Editing a minibinder against a phage mRNA interferase

The starting design is an 88-residue helical minibinder that sits against its target, an mRNA interferase from an unclassified Caudoviricetes phage, mainly through helix 4.

Target sequence: MRYKQNVCRGDVFYADLNPVIGSEQGGIRPVLILQNNIGNRFSPTIIVVPLTTKPKKCLPMHHVITKGNYEFLLADSIALVEQIRSIDRSRLKEWIGSLLDKDVERIYTKAIINLASD

Starting design: SRRRARELLREYEALRDAEFARRYAERFYRDFFGDPDVFDERFRRAEGPLVEAVYREYLAGPQTPERRREIGDFFLELILLYLIRKRQ

The predicted pose of the binder on its target:
């Protein structure tokens, strides 16, 4: 297992997302750390976006992360932006790897749009 | 309120790359503690100590473009956090 001492924006960790309600993404799942590093250093909570390799009905807010850019991915992954969450940092488990800045920025922009919508 | 927080989020995102990061941070700090219509009391109480610490550290250090962007991103994310928690 890869070890990372500090949580950084763009990192992908396994996280325990239980318990969940309804169609929320649950279980021990990969999550993208979307929080800036000031928050990651000082906050007891972390803003995350769950990732999945299993297709759901396509939503405009989904972002596809192409496996070919990342050795640590086993398959293309989808960032489920509409399921953005604030979780206690103790829910983070193992570090998997980190996304390139361009993928992180695209996901972040979609998160802003999603949260700014009525 | 959520509506006021969303209005602030849109305004702040539109200005994110502007050269007003110091005025940005001062405005956000003032709005965070002084505008009850944007953030509710529970949120201000929970995040207030962090906001104070971060803002004080920002004021004490060099005002480079990179640090201005970092503080702006931090404040933008506090608005996001508020909206996320209201959904949760």
């Amino acid at each position: 297992m890869r070890y990372k001492q500090n949580v950084c924006r763009g990192d992908v960790f396994y996280a325990d997302l239980n318990p969940v309600i309804g169609s929320e993404q649950g279980g021990i799942r990969p999550v993208l750390i979307l929080q800036n590093n000031i928050g990651n250093r000082f906050s007891p909570t972390i803003i995350v976006v769950p990732l999945t390799t299993k297709p759901k009905k396509c939503l405009p807010m989904h972002h596809v992360i192409t496996k070919g850019n990342y050795e640590f991915l086993l398959a293309d992954s989808i960032a489920l932006v509409e399921q953005i969450r604030s979780i206690d940092r103790s829910r983070l488990k193992e570090w998997i790897g980190s996304l390139l800045d361009k993928d992180v920025e695209r996901i972040y922009t979609k998160a802003i749009i999603n949260l700014a919508s009525d | 309120s959520r509506r006021r927080a969303r209005e602030l989020l849109r305004e702040y995102e539109a200005l994110r790359d502007a050269e007003f990061a110091r005025r940005y941070a001062e405005r956000f700090y003032r709005d965070f503690f002084g505008d009850p219509d944007v953030f509710d009391e529970r949120f201000r109480r929970a995040e207030g100590p962090l906001v104070e610490a971060v803002y004080r550290e920002y004021l004490a250090g060099p005002q480079t473009p990179e640090r201005r962007r970092e503080i702006g991103d931090f404040f933008l994310e506090l608005i996001l956090l508020y909206l996320i928690r209201k959904r949760q």

Along helix 4, the binder's Phe74 rests on target Ile38, Glu77 hydrogen bonds to target Asn36, and Leu80, Leu81, Leu83 and Ile84 cover a hydrophobic surface that includes target Ile47, Tyr108, Ile112 and Leu115. Binder Arg85, Arg87 and Gln88 add hydrogen bonds at the C-terminal end. Helix 1 lies by target Ile112 and Ala116, and helix 3 by target Ile38 and Phe42.

The structures and effects here are all computational, with each verdict coming from a prediction and none from an assay. Every design is built from, and compared with, the best one so far, which I call the working design.

1. I84Q has a strongly negative predicted effect. The binder's Ile84, on helix 4, nestles among target Ile47, Ile84, Arg85, Ser86 and Leu115. With glutamine there, the complex cannot be modelled reliably. The likely problem is that an amide needs hydrogen bond partners that this largely nonpolar spot does not readily supply. The starting design stays.

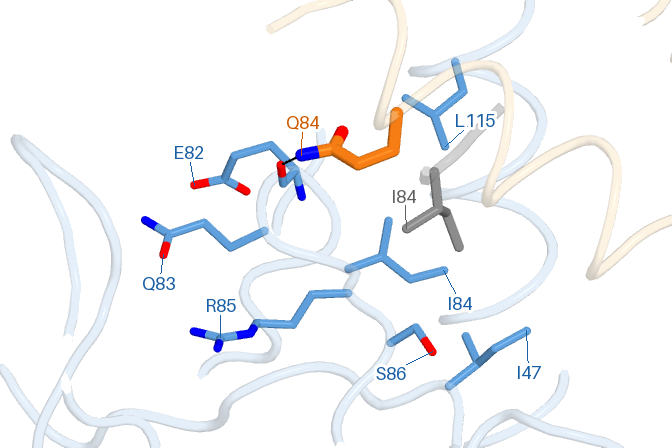
I84Q among target Ile47, Ile84, Arg85, Ser86 and Leu115, with the old side chain in gray, the new one in orange and target residues in blue. Dashes in these pictures mark polar contacts in a single prediction; some don't hold up in repeat predictions, and the text doesn't count them.

2. E77Y/R85F/R87M ranks far lower. Binder Tyr77 hydrogen bonds to target Gln35 and Ser43, giving up the glutamate's bonds to Asn36. Phe85 cannot reproduce the arginine's bond to target Thr45, and Met87 only grazes target Leu115, with no bond to Asn114. Helix 4 loses polar contacts at all three positions, so no single edit can take the blame.

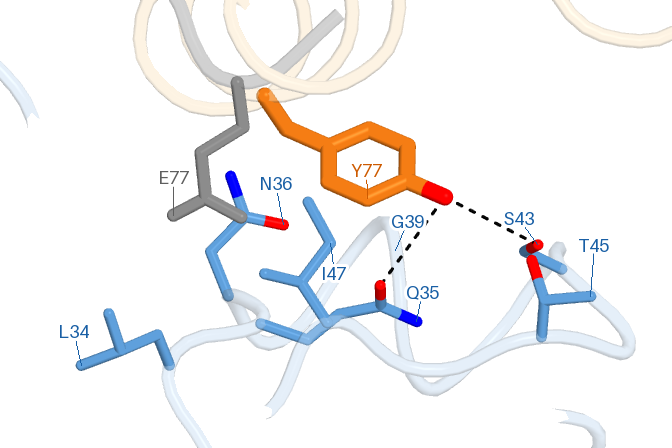
E77Y near target Gln35, Asn36, Gly39, Ser43 and Ile47.

3. With F74G, the modelled interface deteriorates. The binder's ring on helix 4 lies against target Ile38, whereas glycine merely skims Asn36. Binder Ile71 moves onto Ile38 and Glu57 forms a salt bridge with target Arg41, but Glu77 loses a bond to Asn36 and its contact with Tyr108. The ring plausibly helps seat this part of the helix.

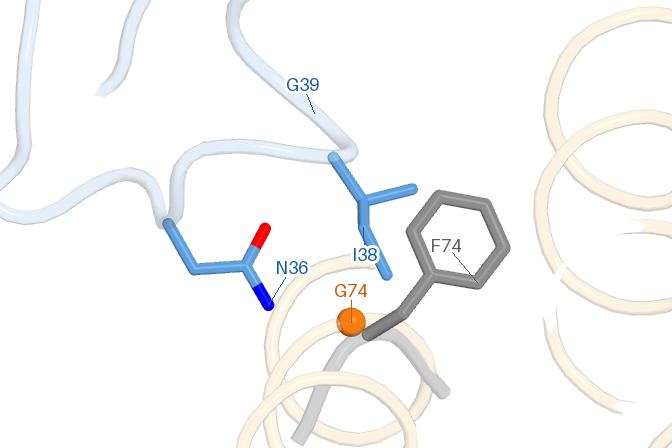
F74G beside target Asn36, Ile38 and Gly39.

4. R16V/L80S/R85S is predicted to bind far worse, and it yields no dependable pose. In the working design, Arg16 on helix 1 is peripheral, Leu80 sits against target Tyr108, Ile112 and Leu115, and Arg85 bonds to target Thr45. A small polar serine would cover Leu80's hydrophobic patch poorly, which makes that edit a suspect, though it is not tested alone.

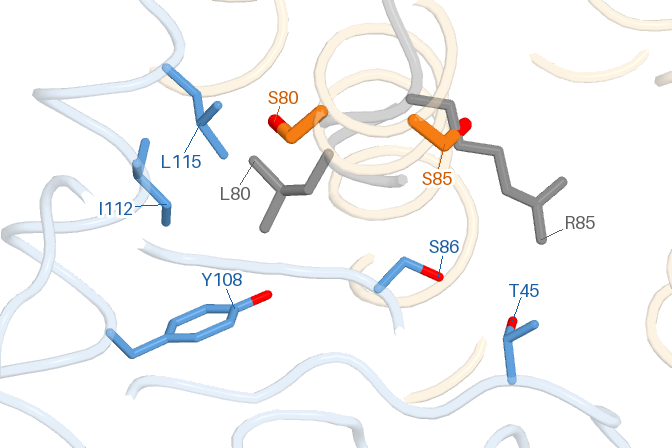
L80S and R85S laid onto the earlier design's pose, near target Thr45, Ser86, Tyr108, Ile112 and Leu115.

5. E77D ranks higher and becomes the working design. The binder's shorter acid keeps the hydrogen bonds to the backbone and side chain of target Asn36 and adds one to Tyr108, although it no longer lies against Gln35. Binder Phe74 also gains contact with Asn36. A carboxylate that accepts bonds from both Asn36 and Tyr108 may explain the gain.

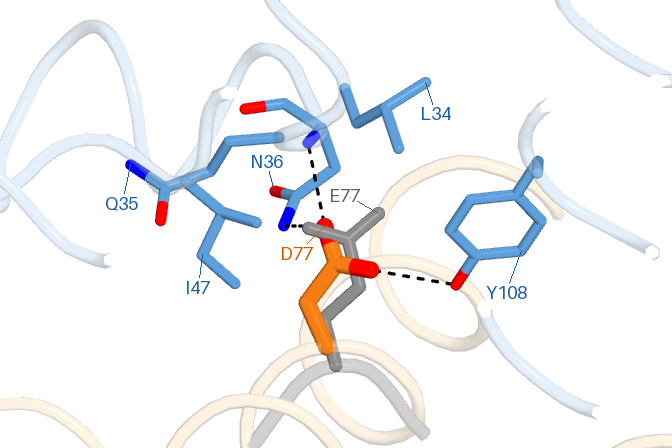
E77D among target Leu34, Gln35, Asn36, Ile47 and Tyr108.

6. For A18P/E41A/D77E, the modelled interface improves greatly, and all three edits carry forward. The restored Glu77 keeps the bonds to target Asn36 and Tyr108 and also reaches Gln35 and Ile47. Binder positions 18 (helix 2) and 41 (helix 3) have no lasting contact with the target before or after. Helix 1 nevertheless sits differently: Arg6 lets go of target Leu115, Ala116 and Ser117, while Ser1 and Arg4 engage Ala116 and Leu8 meets Ile112. Since position 77 is back to its original residue, the advantage over the start belongs to A18P and E41A as a pair. They may act through the binder's own shape, but the contacts do not show how.

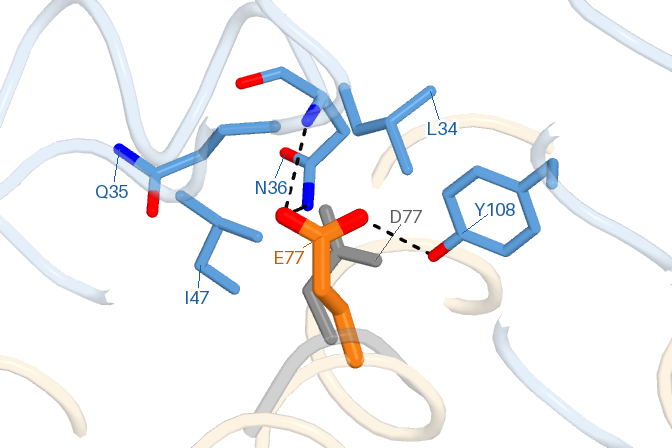
D77E among target Leu34, Gln35, Asn36, Ile47 and Tyr108.

7. L8H/L9H/E77L ranks much lower. On helix 1, the binder's leucines cover target Thr109, Ile112 and Ile113, and the more polar histidines keep little beyond the Ile113 contact. Leu77 lies against target Leu34, Ile47 and Tyr108, but its side chain cannot hydrogen bond to Asn36. The pose shifts, and either set of losses could be responsible.

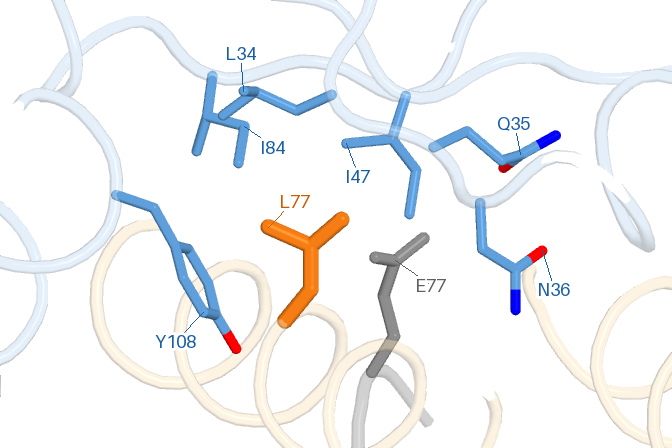
E77L near target Leu34, Gln35, Asn36, Ile47 and Tyr108.

8. The predicted effect of E77F is strongly negative. The binder's new ring still touches target Gln35 and Ile47, but the hydrogen bonds to Asn36 and Tyr108 vanish. Farther along helix 4, Ile84 and Gln88 lose hold of target Ser86. This lone edit suggests that nonpolar bulk is no substitute for an acceptor at position 77.

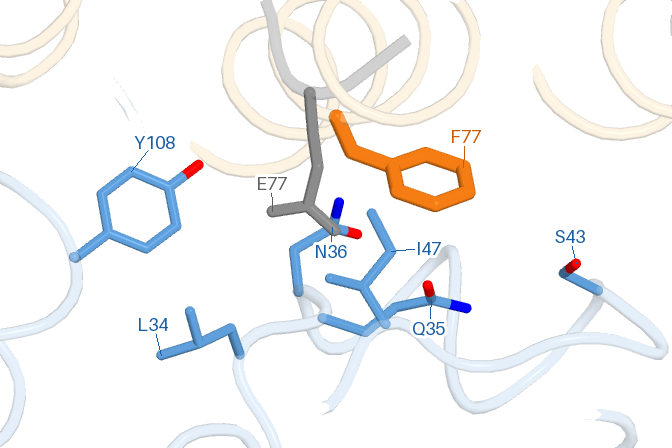
E77F near target Gln35, Asn36, Ile47 and Tyr108.

9. F74V/E77N/R87N is predicted to bind much worse. Binder Asn77 preserves the hydrogen bonds to target Asn36 and Tyr108, though it drops the charge and the contacts with Gln35 and Ile47. Val74 keeps target Ile38 but trades Gly39 for Asn36, and the shorter Asn87 makes no bond to target Asn114. Keeping the hydrogen bonds at position 77 is evidently not enough in this combination.

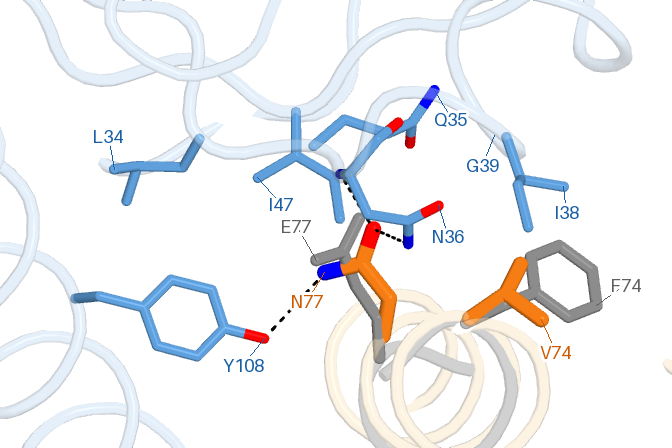
E77N and F74V near target Gln35, Asn36, Ile38, Gly39, Ile47 and Tyr108.

10. R87F makes the modelled interface deteriorate sharply. Near the end of helix 4, the binder's arginine bonds to the backbone and side chain of target Asn114 and leans on Leu115. Phenylalanine has no side-chain donor and finds no stable contact. The pose moves, with helix 1 reverting toward its starting contacts, so the arginine probably helps fix the binder's orientation.

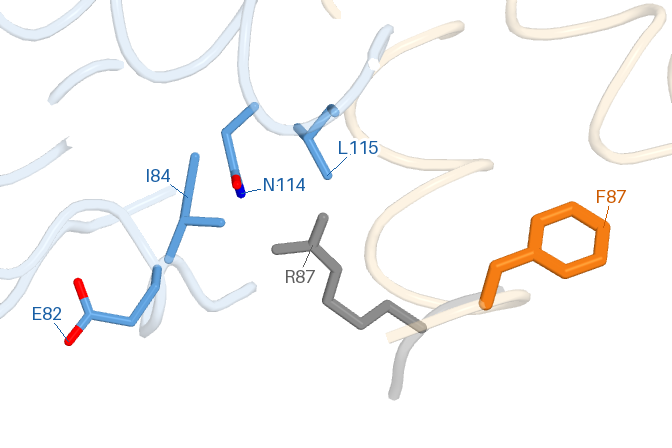
R87F near target Glu82, Ile84, Asn114 and Leu115.

11. L8M/L9M/I84E ranks far lower and gives no trustworthy pose. Methionine is a fairly mild replacement for the helix 1 leucines that cover target Ile112 and Ile113. Glutamate, however, brings a charge to where binder Ile84 meets target Ile47 and Leu115. Given the glutamine result in design 1, I84E is the likeliest cause, although the methionines may contribute.

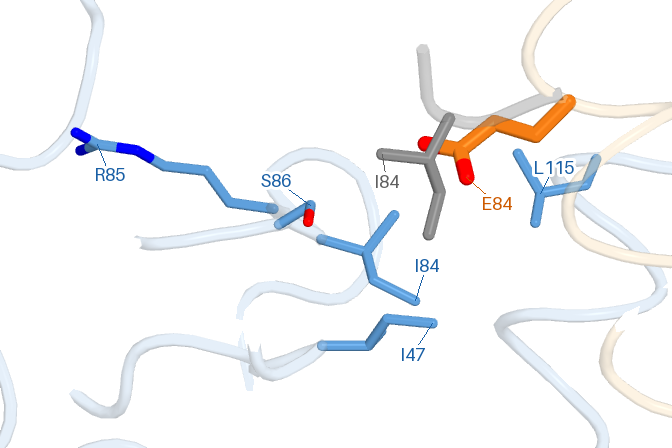
I84E among target Ile47, Ile84, Arg85, Ser86 and Leu115.

12. E57L has a large negative predicted effect. The binder's Glu57, on helix 3, lies against target Phe42, and leucine fails to hold that contact despite being more hydrophobic. Helix 1 also loses contacts with target Thr109, Ile112 and Ala116. An acid may suit the neighborhood of target Arg41, but the working design shows no salt bridge from Glu57, and the size of the drop is unexplained.

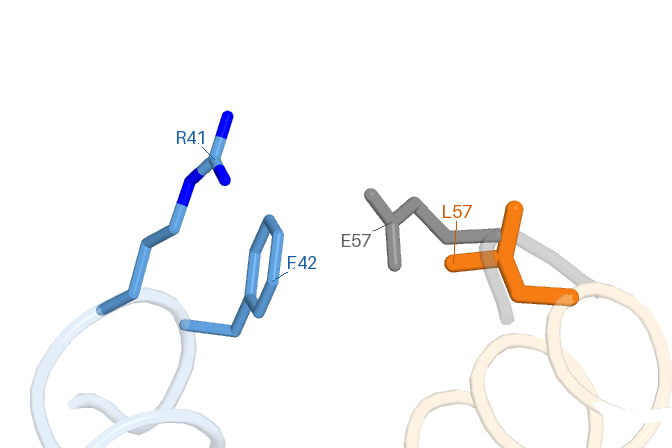
E57L beside target Arg41 and Phe42.

13. With A5P/F74W/L81Q, the design ranks much lower. Binder Trp74 keeps target Ile38 and swaps Gly39 for Asn36, while Gln81 stays on target Ile47 and adds a hydrogen bond to Ser86. Pro5 loses the alanine's light contacts, and helix 1 comes away from target Ile113 and Ala116. A proline could distort that helix, but its effect cannot be separated from the other two.

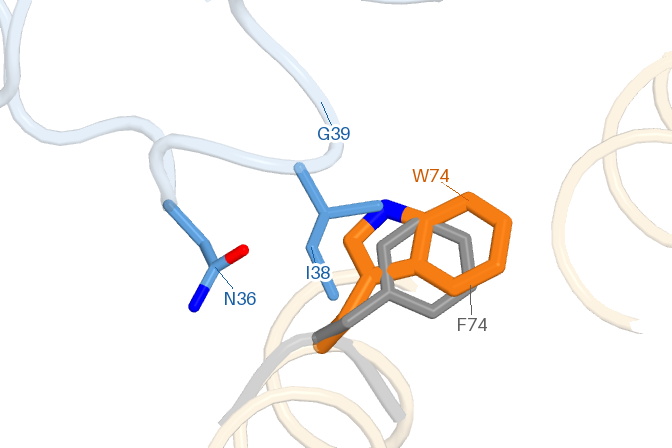
F74W beside target Asn36, Ile38 and Gly39.

14. E70L is predicted to be about neutral and is not kept. At this helix 4 position, glutamate and leucine both rest on target Ile38. The leucine's backbone gains a hydrogen bond to target Asn36, and binder Arg87 picks up target Asp118, with no net benefit. The carboxylate seems dispensable here.

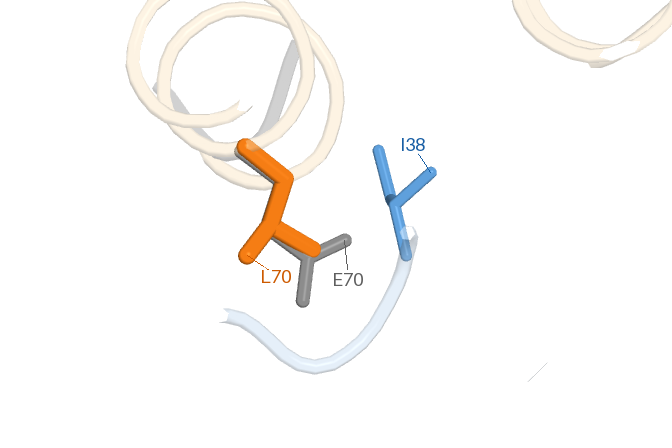
E70L beside target Ile38.

15. L76V is predicted to bind worse. Both side chains only brush target Tyr108, but binder Arg4 loses target Ala116 and binder Ile84 loses target Ser86. The local contact does not explain this. Beta-branched valine is a poorer helix former than leucine, so it may subtly unsettle helix 4.

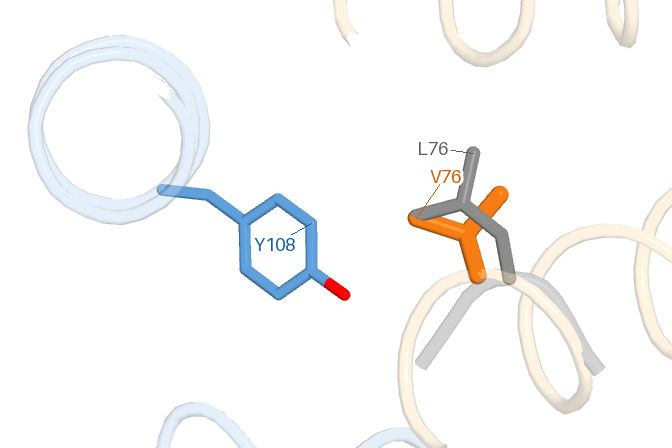
L76V beside target Tyr108.

16. The modelled interface deteriorates badly with R87Y. Tyrosine's hydroxyl could donate a hydrogen bond, yet it settles on no partner, and the binder loses its hold on target Asn114 and Leu115. The pose shifts much as it does with phenylalanine. Arginine's flexible reach and multiple donors appear to suit this spot better than a ring.

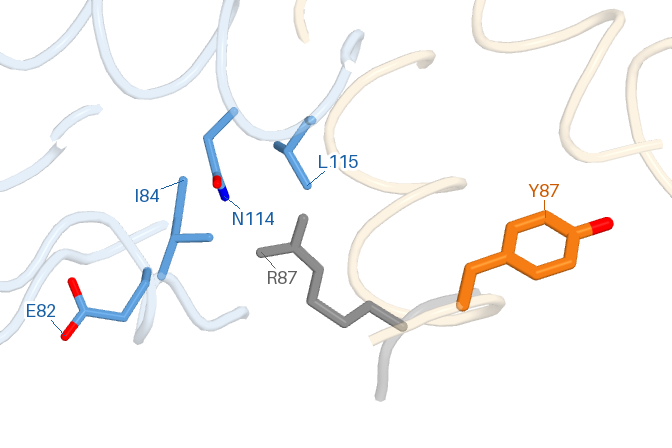
R87Y near target Glu82, Ile84, Asn114 and Leu115.

17. Y12E/F74L/L76G ranks far lower, with no reliable pose to inspect. In the working design, Tyr12 on helix 1 hydrogen bonds to target Arg9 and Glu105 and lies against Tyr108 and Ile112. Glutamate would remove the ring and put a like charge near Glu105. Leu74 removes the ring over target Ile38, and Gly76 may loosen helix 4. Any of these could matter.

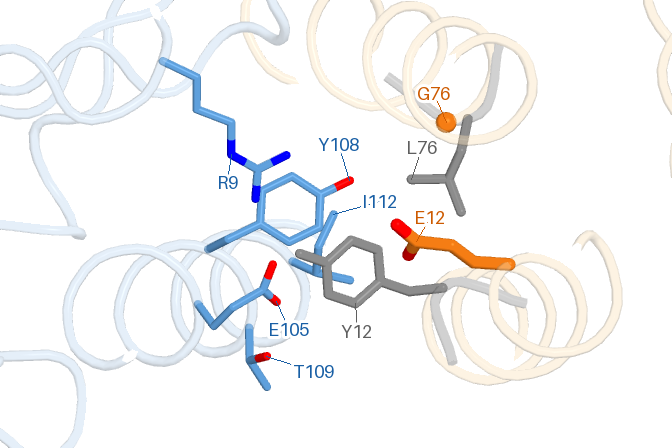
Y12E and L76G near target Arg9, Glu105, Tyr108, Thr109 and Ile112.

18. F74L alone has a strongly negative predicted effect. The binder's phenylalanine covers target Ile38 and Gly39, while leucine makes only a glancing contact with Asn36. The pose shifts, and helix 1 loses contacts with target Ile112 and Ala116. Together with the glycine result, this suggests that the site needs the ring's size and shape as well as its hydrophobicity.

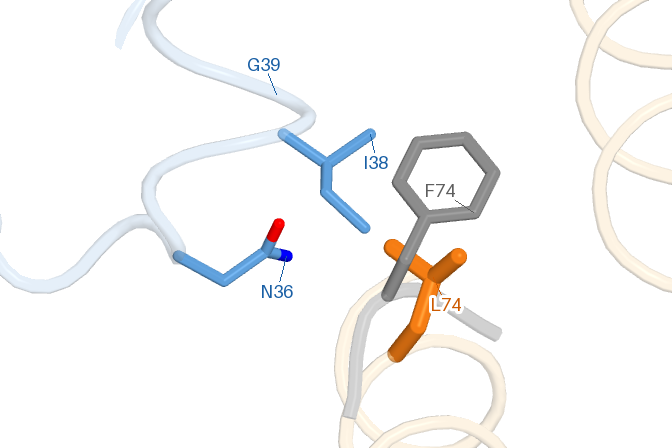
F74L beside target Asn36, Ile38 and Gly39.

The best design overall is design 6, which differs from the start only by A18P/E41A. It ranks far higher than the start, and its interface is predicted with confidence.

Final design: SRRRARELLREYEALRDPEFARRYAERFYRDFFGDPDVFDARFRRAEGPLVEAVYREYLAGPQTPERRREIGDFFLELILLYLIRKRQ

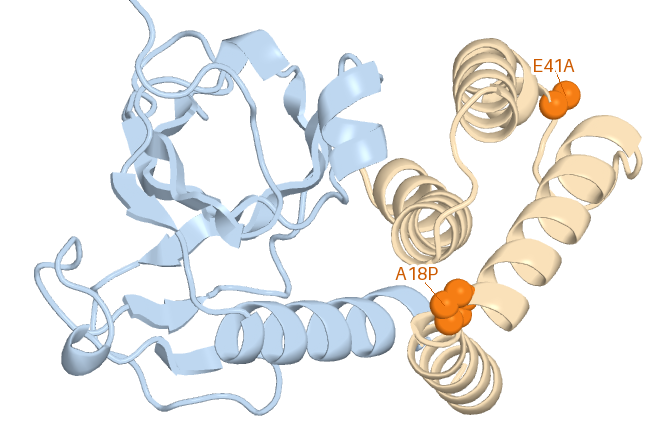
The whole final complex, with the target in pale blue, the binder in pale orange and the side chains that differ from the start as orange spheres.

For this target, the predictions favor a binder helix with a hydrophobic middle and polar anchors on either side. The clearest preferences are isoleucine at binder position 84 against target Ile47 and Leu115, phenylalanine at 74 over target Ile38 and Gly39, an acid at 77 bonding to target Asn36 and Tyr108, and arginine at 87 reaching target Asn114. Either glutamate or aspartate can make the bonds at 77.

They also favor keeping the binder's Glu57 by target Phe42, its Leu76, and the Pro18/Ala41 pair away from the interface, though the reasons are less clear. Binder Leu8, Leu9, Tyr12, Leu80 and Leu81 supply further hydrophobic cover and Arg85 bonds to target Thr45, but these are only ever edited in groups. Position 70 tolerates leucine. The changes to avoid, by these predictions, are a polar or charged side chain at 84, a smaller one at 74, and an aromatic ring in place of the hydrogen bonding residues at 77 or 87.